Target, coenzyme PQQ synthesis protein D (PqqD) from Microbacterium: MSGYRISPHTAWIEASEHDGPDHVVWAAHLGSGAQFEFTDTGWLIWMLLSDGIGDARALATELARIHAELGAEASRSPFDESTVSAFLADLLADGLVVIDV

Starting binder, a 124-residue nanobody: DVQLVESGGGLVQPGGSLRLSCAASGFTFSNYDMGWFRQAPGKEREFIGAIRPGSGETYYAVSEKGRFTISRDNSKNTLYLQMNSLRPEDTAVYYCAARLSGRVRLGGDGMRYWGQGTLVTVSS

Predicted starting complex, target first:
């Protein structure tokens, strides 16, 4: 087990499609009404989740690839698997994702 | 195994200065937003400001009015709060807090980890 998917109770949009900034996601938990903004690495993880990549190891691999391709963020390390797992656990605690059995 | 430990609190006279430190362990410090909060007796916990990862942008609550400066040293896994021109109303327990960068919960603090706090007393 190790995969997550976006909960059917999460509504979300890309901000740029609604007069907002590029590389930002706006999300809401439809049950509680809690609202969230995802930027930078959080935006990347969310977009990868929306594409069906919800395993922490797979996500960390993709983030490392994207970081290497960009090269511009040399002072930042990409999230490793344990950091991605912590981020996904935060999303689970917020009710934004579910475990993908 | 995540720990945030504040230090540097104490008694200081009005108009004085104090620097607080927050030692972090158990996570990749350079990937976390770090923030300072305070709670005065009988009041709700109040946001002071936050700093993004790396050599990071800072954001301050309007109430701090330019007297406080947040900084971080990623090589030492340490967050700092420099407080100047202290007033009796700055008397509070000061907390550091952390969250992974890139997720912001609107209408709340969104912090995952909290320190135990350090007391600052501003009095003659």
């Amino acid at each position: 087990m190790s995969g997550y998917r976006i909960s059917p109770h999460t509504a979300w949009i890309e901000a740029s499609e609604h007069d907002g900034p590029d590389h930002v996601v706006w999300a809401a938990h439809l049950g509680s009404g809690a609202q969230f903004e995802f930027t930078d690495t959080g935006w990347l993880i969310w977009m990868l989740l929306s594409d069906g990549i919800g395993d922490a190891r797979a996500l960390a691999t993709e983030l490392a690839r994207i970081h290497a391709e960009l090269g511009a963020e040399a002072s930042r390390s990409p999230f490793d698997e344990s950091t991605v797992s912590a981020f996904l656990a935060d999303l689970l605690a917020d009710g934004l994702v579910v475990i993908d059995v | 195994d995540v720990q945030l430990v504040e230090s540097g609190g104490g008694l200081v006279q009005p108009g004085g200065s104090l620097r607080l430190s927050c030692a972090a362990s158990g996570f990749t410090f350079s990937n976390y937003d770090m923030g300072w909060f305070r709670q005065a007796p009988g009041k709700e916990r109040e946001f002071i400001g936050a700093i993004r990862p790396g050599s990071g942008e800072t954001y301050y609550a309007v109430s701090e009015k330019g007297r406080f400066t947040i900084s971080r040293d990623n090589s030492k896994n340490t967050l700092y709060l420099q407080m100047n021109s202290l007033r009796p109303e700055d008397t509070a327990v000061y907390y550091c807090a952390a969250r992974l960068s890139g997720r912001v919960r609107l209408g709340g603090d969104g912090m995952r980890y909290w320190g135990q706090g350090t007391l600052v007393t501003v009095s003659s």

The site combined a target strand, Gln35 to Thr39, with a helix bearing Thr83, Ala86, Phe87, Asp90 and Asp94, and a loop bearing Phe79. The binder's CDR3 hydrogen-bonded to the strand's backbone and reached across to the helix, while CDR1 rested on the loop. Residues are numbered sequentially along each chain, not by an antibody scheme.

None of these binders was made or assayed; all structures and outcomes were computed. Each candidate was built from and compared with the best design at that point, the baseline.

## Candidate 1: R105P

In the computational screen, R105P in CDR3 was predicted to strengthen binding, and it was carried forward. Proline lay against target Phe36, as arginine had, and binder Arg103 gained contact with target Asp90. Proline may have stiffened the loop in a useful shape, outweighing a new like-charge approach between binder Arg52 and target Arg76.

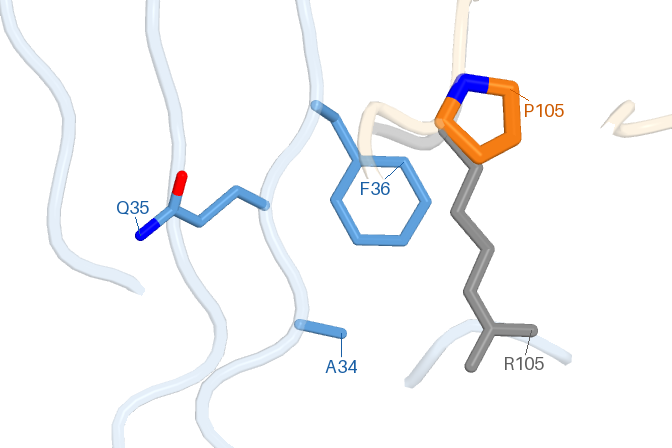
R105P beside target Ala34, Gln35 and Phe36, with the old side chain gray, the new one orange and target residues blue. Dashes in these pictures mark polar contacts in a single prediction; a bond that most other predictions lack is treated as absent in the text.

## Candidate 2: N31H, P53A, V104R

Together, N31H, P53A and V104R improved predicted target engagement, giving a new baseline. In CDR3, Arg104 kept valine's backbone hydrogen bond to target Glu37 and added packing and a salt bridge with that acid. In CDR1, His31 still lay against target Phe79 and Thr83 but lacked asparagine's hydrogen bond to the Ser77 backbone. In CDR2, Ala53 only grazed target Arg76, like proline, while binder Arg52 lost both its proximity to that arginine and a salt bridge to target Asp40. The new charge pair plausibly helped, but no mutation was isolated.

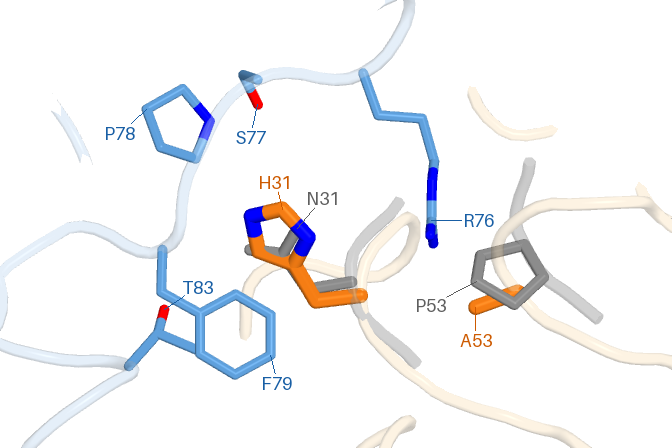
N31H and P53A near target Arg76, Ser77, Phe79 and Thr83.

## Candidate 3: G102V, R104I, R112Y

For the CDR3 mutant G102V, R104I, R112Y, predicted binding was greatly diminished, and the binder could not be placed reliably. In the baseline, Gly102 hydrogen-bonded to the backbone of target Thr39, while Arg104 and Arg112 paired with target Glu37 and Asp90. Lost charges, crowding at the glycine, or both could have been responsible.

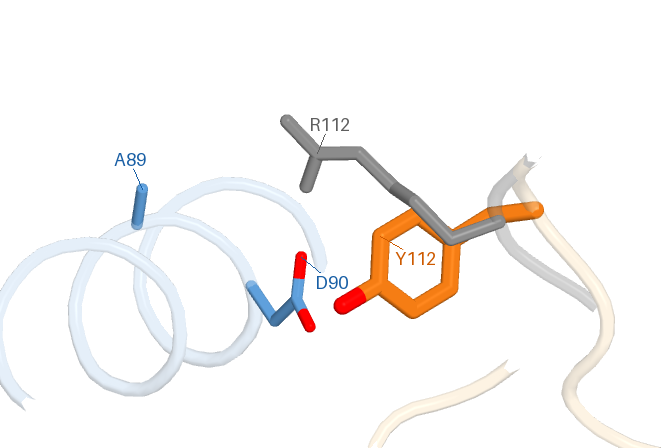
R112Y laid onto the earlier design's pose, near target Ala89 and Asp90.

## Candidate 4: S55T

By the model's reckoning, the S55T variant bound about as well as the baseline, and it was not adopted. Neither residue at this CDR2 position made lasting contact with the target, so the extra methyl group probably had nothing to engage.

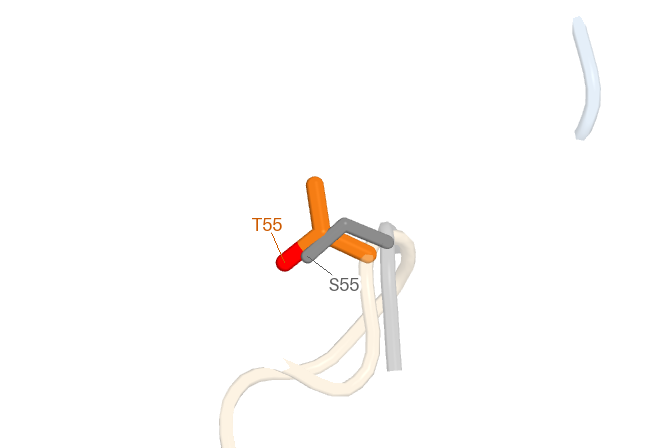
S55T, with no target residue close enough to be drawn.

## Candidate 5: A53L, G54P, L106F

With A53L, G54P and L106F in place, the binder was predicted to underperform the baseline. In CDR2, Leu53 lost alanine's glancing contact with target Arg76, while Pro54 settled against that residue. In CDR3, Phe106 kept leucine's contacts with target Gln35 and Phe36 and also reached Glu37. Binder His31 traded packing against target Thr83 for hydrogen bonding to Ser77. These contacts did not clearly explain the decline.

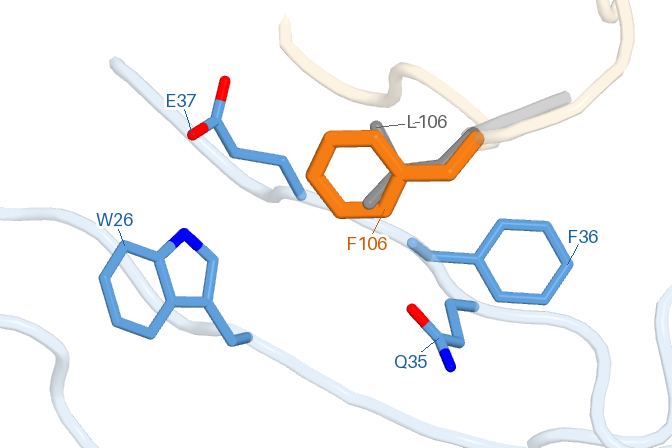
L106F beside target Trp26, Gln35, Phe36 and Glu37.

## Candidate 6: H31I, S101P, G102F

H31I, S101P and G102F sent predicted binding sharply downward, leaving no dependable bound structure. Previously, binder His31 had rested on target Phe79 and Thr83, Ser101 had brushed target Phe79 and Phe87, and Gly102 had bonded to target Thr39. Proline followed by a bulky residue may have distorted CDR3, though the effects could not be separated.

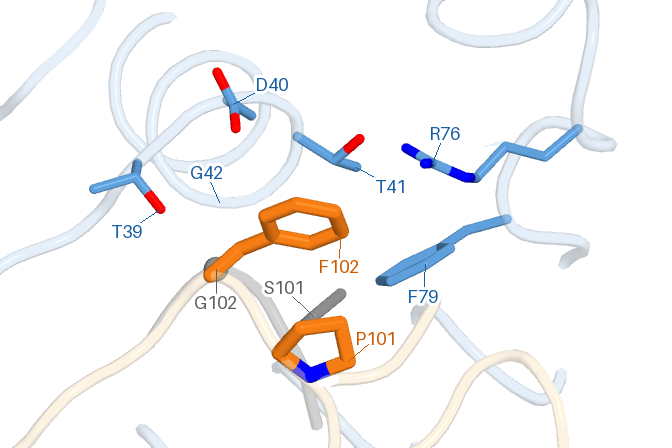
G102F and S101P near target Thr39 to Gly42, Arg76 and Phe79.

## Candidate 7: H31F

The screen predicted that H31F would weaken binding severely. Histidine had fitted against target Phe79 and Thr83, whereas the phenylalanine variant had no credible placement. An aromatic ring alone was apparently insufficient; histidine's smaller size or polar nitrogens may have mattered.

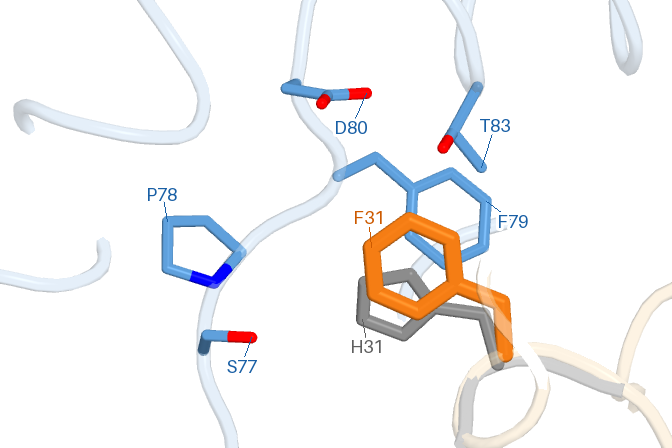
H31F laid onto the earlier design's pose, near target Ser77 to Asp80 and Thr83.

## Candidate 8: P105R

The reversion P105R reduced predicted engagement relative to the baseline. Both residues contacted target Phe36, so the contacts did not explain the difference. The result agreed with the first candidate and with the idea that proline's ring restrained CDR3 beside the target strand.

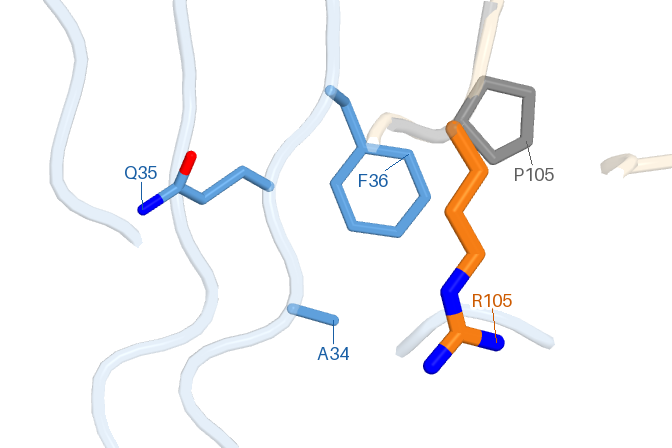
P105R beside target Ala34, Gln35 and Phe36.

## Candidate 9: H31T

In the H31T mutant, modelled binding was diminished. Threonine still touched target Phe79 and Thr83, so no lost partner accounted for this. Its short, branched side chain may have covered that surface less well than histidine's flat ring.

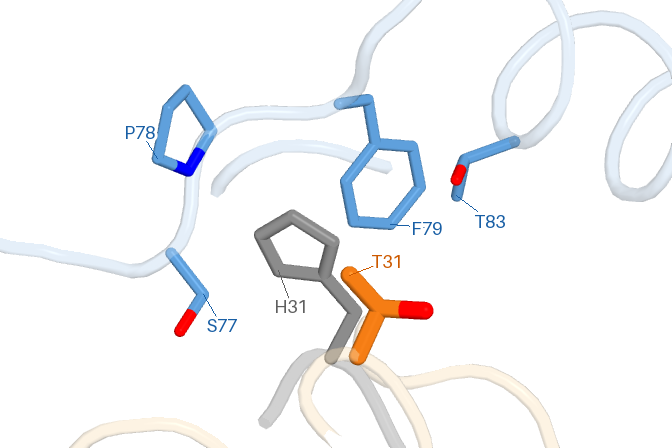
H31T near target Ser77, Pro78, Phe79 and Thr83.

## Candidate 10: L106I

The model rated the L106I variant about as good a binder as the baseline, and leucine stayed. Isoleucine preserved the backbone hydrogen bond to target Gln35 and the packing against Gln35 and Phe36. This CDR3 position seemed to accept either aliphatic shape.

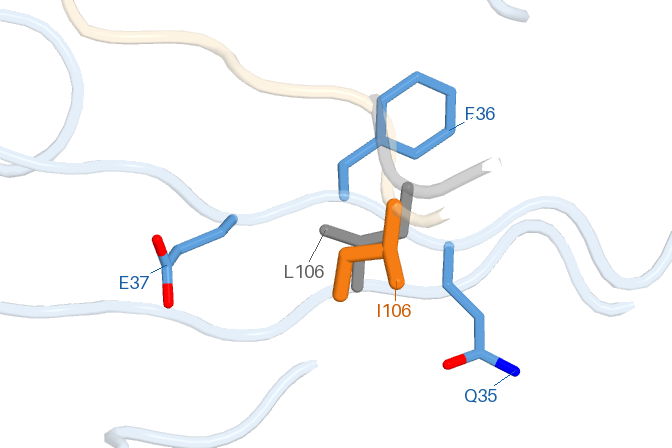
L106I beside target Gln35, Phe36 and Glu37.

## Candidate 11: G54W, G102T, R112N

Carrying G54W, G102T and R112N, the binder was predicted to fall far short of the baseline, and its position on the target was unresolved. The mutations added bulk where glycines had met target Arg76 and Thr39, and removed the charge facing target Asp90. Any of these could have contributed.

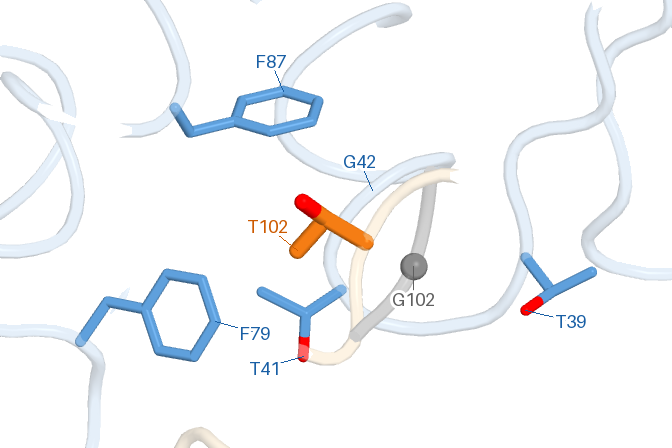
G102T near target Thr39, Thr41, Gly42, Phe79 and Phe87.

## Candidate 12: S101R

S101R moved predicted binding steeply downward, with no trustworthy complex to inspect. This CDR3 serine had made only faint contact with target Phe79 and Phe87. Arginine may have been too long for the space or repelled by nearby target Arg76; light contact did not guarantee freedom to mutate.

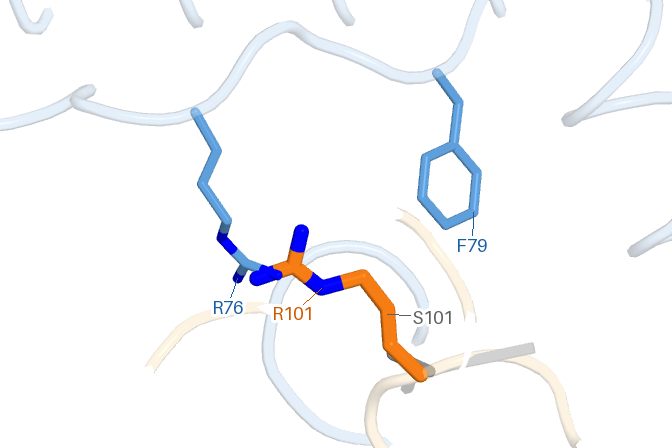
S101R laid onto the earlier design's pose, near target Arg76 and Phe79.

## Candidate 13: R103Y

In the screen, R103Y was predicted to strengthen binding, and it joined the baseline. The CDR3 arginine had lain against target Phe38, Phe87 and Asp90, with a salt bridge to Asp94. Tyrosine kept that packing, extended it to target Phe36 and Leu91, and hydrogen-bonded to Asp94 and the backbone of Asp90 and Leu91. Its ring probably suited the hydrophobic pocket while its hydroxyl satisfied the polar rim. Binder Thr28 also gained a hydrogen bond to target Thr83, and binder Leu106 reached target Glu37.

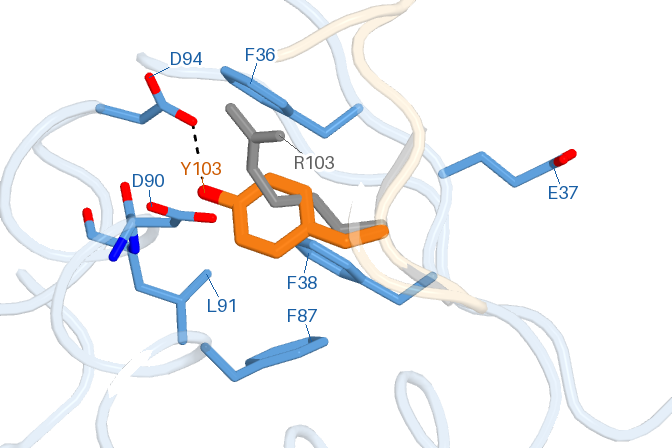
R103Y among target Phe36, Phe38, Phe87, Asp90, Leu91 and Asp94.

## Candidate 14: R112F

R112F greatly reduced predicted target engagement. In this baseline, Arg112 formed salt bridges with target Asp90 and Asp94; phenylalanine kept only the packing against Asp90. Binder Thr28 lost its hydrogen bond, and Arg104 and Leu106 stopped packing against target Glu37. Binder Arg99 picked up target Asp94 and Leu100 met target Thr83, but these apparently could not replace the charge at 112.

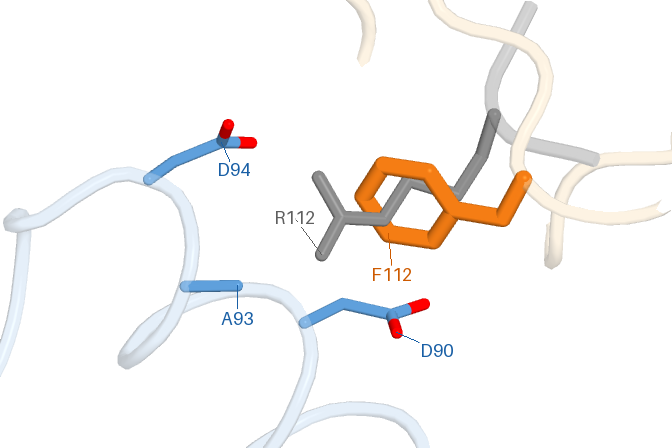
R112F near target Asp90, Ala93 and Asp94.

## Candidate 15: Y103Q

The Y103Q mutant showed diminished computed binding. Glutamine still touched target Phe38, Phe87 and Asp90, but lost Phe36, Leu91 and tyrosine's hydrogen bonds. Like arginine, this flexible polar side chain seemed to fill the pocket less completely.

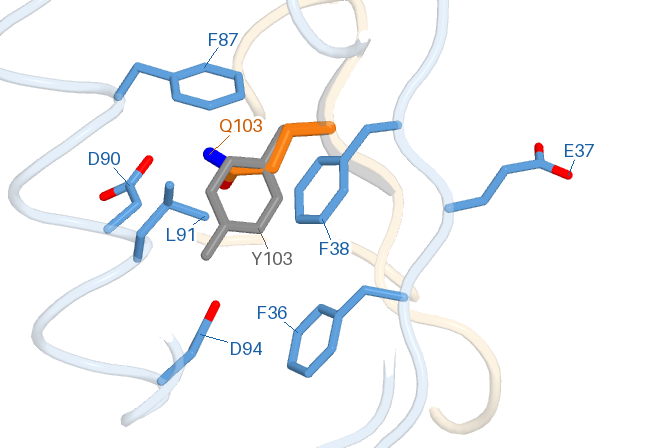
Y103Q among target Phe36, Phe38, Phe87, Asp90, Leu91 and Asp94.

## Candidate 16: H31Q

By the model's estimate, the H31Q variant was a weaker binder than the baseline. Contacts with target Phe79 and Thr83 persisted, leaving the loss unexplained. Taken with the phenylalanine and threonine results, it suggested a preference for a compact polar ring.

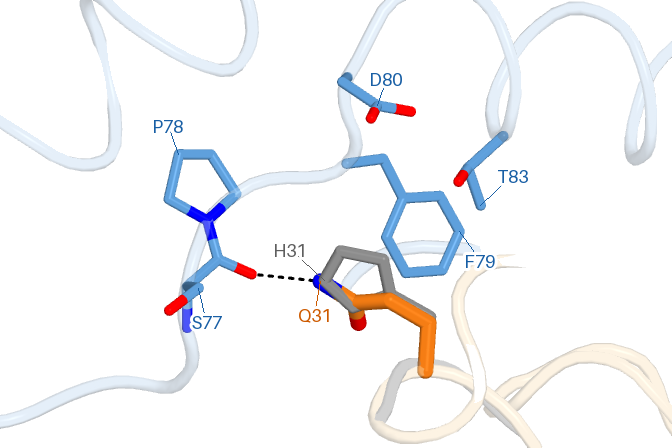
H31Q near target Ser77 to Asp80 and Thr83.

## Candidate 17: R112H

With R112H in place, the binder was expected to underperform the baseline. Histidine packed against and hydrogen-bonded to target Asp90 but lost arginine's salt bridges. The surrounding contacts shifted much as with R112F, although binder Leu106 stayed against target Glu37. Retaining a polar link may have made this loss milder than phenylalanine's.

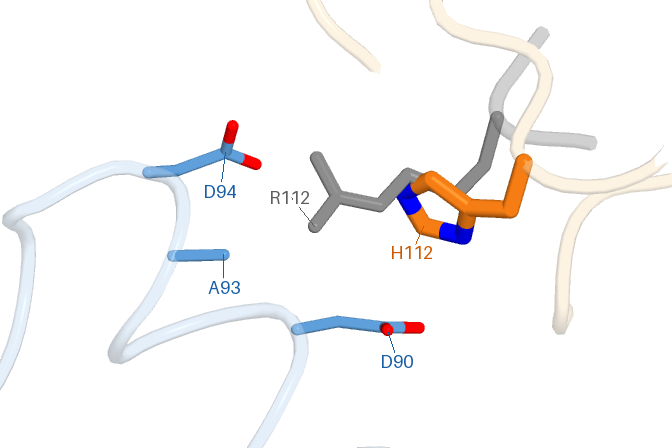
R112H near target Asp90, Ala93 and Asp94.

## Candidate 18: G102L

G102L drove predicted binding far downward. Leucine gained packing against target Thr41, Gly42, Phe79 and Phe87 but lost glycine's backbone hydrogen bond to Thr39. Binder Thr28, Leu100 and Tyr103 also lost links to target Thr83, Phe79 and the Asp90 backbone, respectively. Making room for a side chain probably displaced the loop.

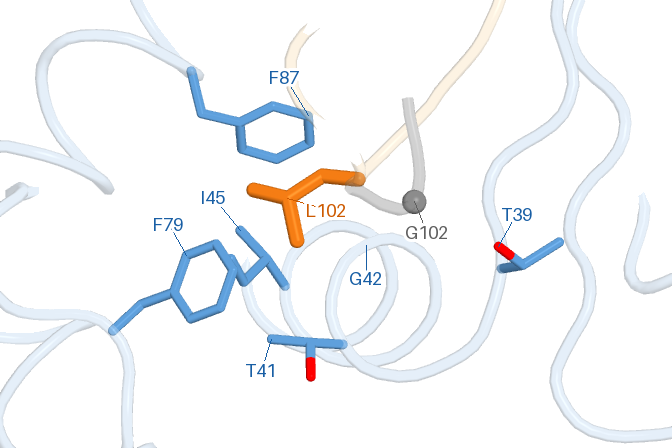
G102L near target Thr39, Thr41, Gly42, Ile45, Phe79 and Phe87.

## The resulting design

The best design was candidate 13: DVQLVESGGGLVQPGGSLRLSCAASGFTFSHYDMGWFRQAPGKEREFIGAIRAGSGETYYAVSEKGRFTISRDNSKNTLYLQMNSLRPEDTAVYYCAARLSGYRPLGGDGMRYWGQGTLVTVSS

It carried N31H, P53A, R103Y, V104R and R105P. It was predicted to bind far better than the starting nanobody, with moderate confidence in the modelled interface.

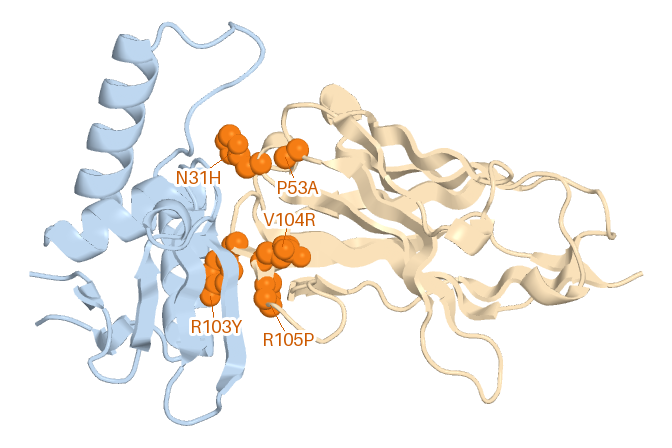
The whole final complex, with the target pale blue, the binder pale orange and side chains that differ from the start as orange spheres.

The predictions favored a CDR3 whose backbone, at 102, 104 and 106, paired with target Thr39, Glu37 and Gln35. Along it, they favored glycine at 102, tyrosine at 103 for the aromatic pocket and its acidic rim, proline at 105, and leucine or isoleucine at 106. Binder Arg112 best met target Asp90 and Asp94, and binder His31 outdid each single replacement against target Phe79 and Thr83. Binder Arg104 complemented target Glu37 but was never tested alone, and the contacts from binder Thr28, Leu100 and Tyr113 were not probed by mutation.

The predictions argued against bulk at binder position 102, arginine at 101 or 105, flexible polar side chains at 103, and loss of the positive charge at 112. Extra packing did not pay when it came at the cost of backbone pairing with the target strand.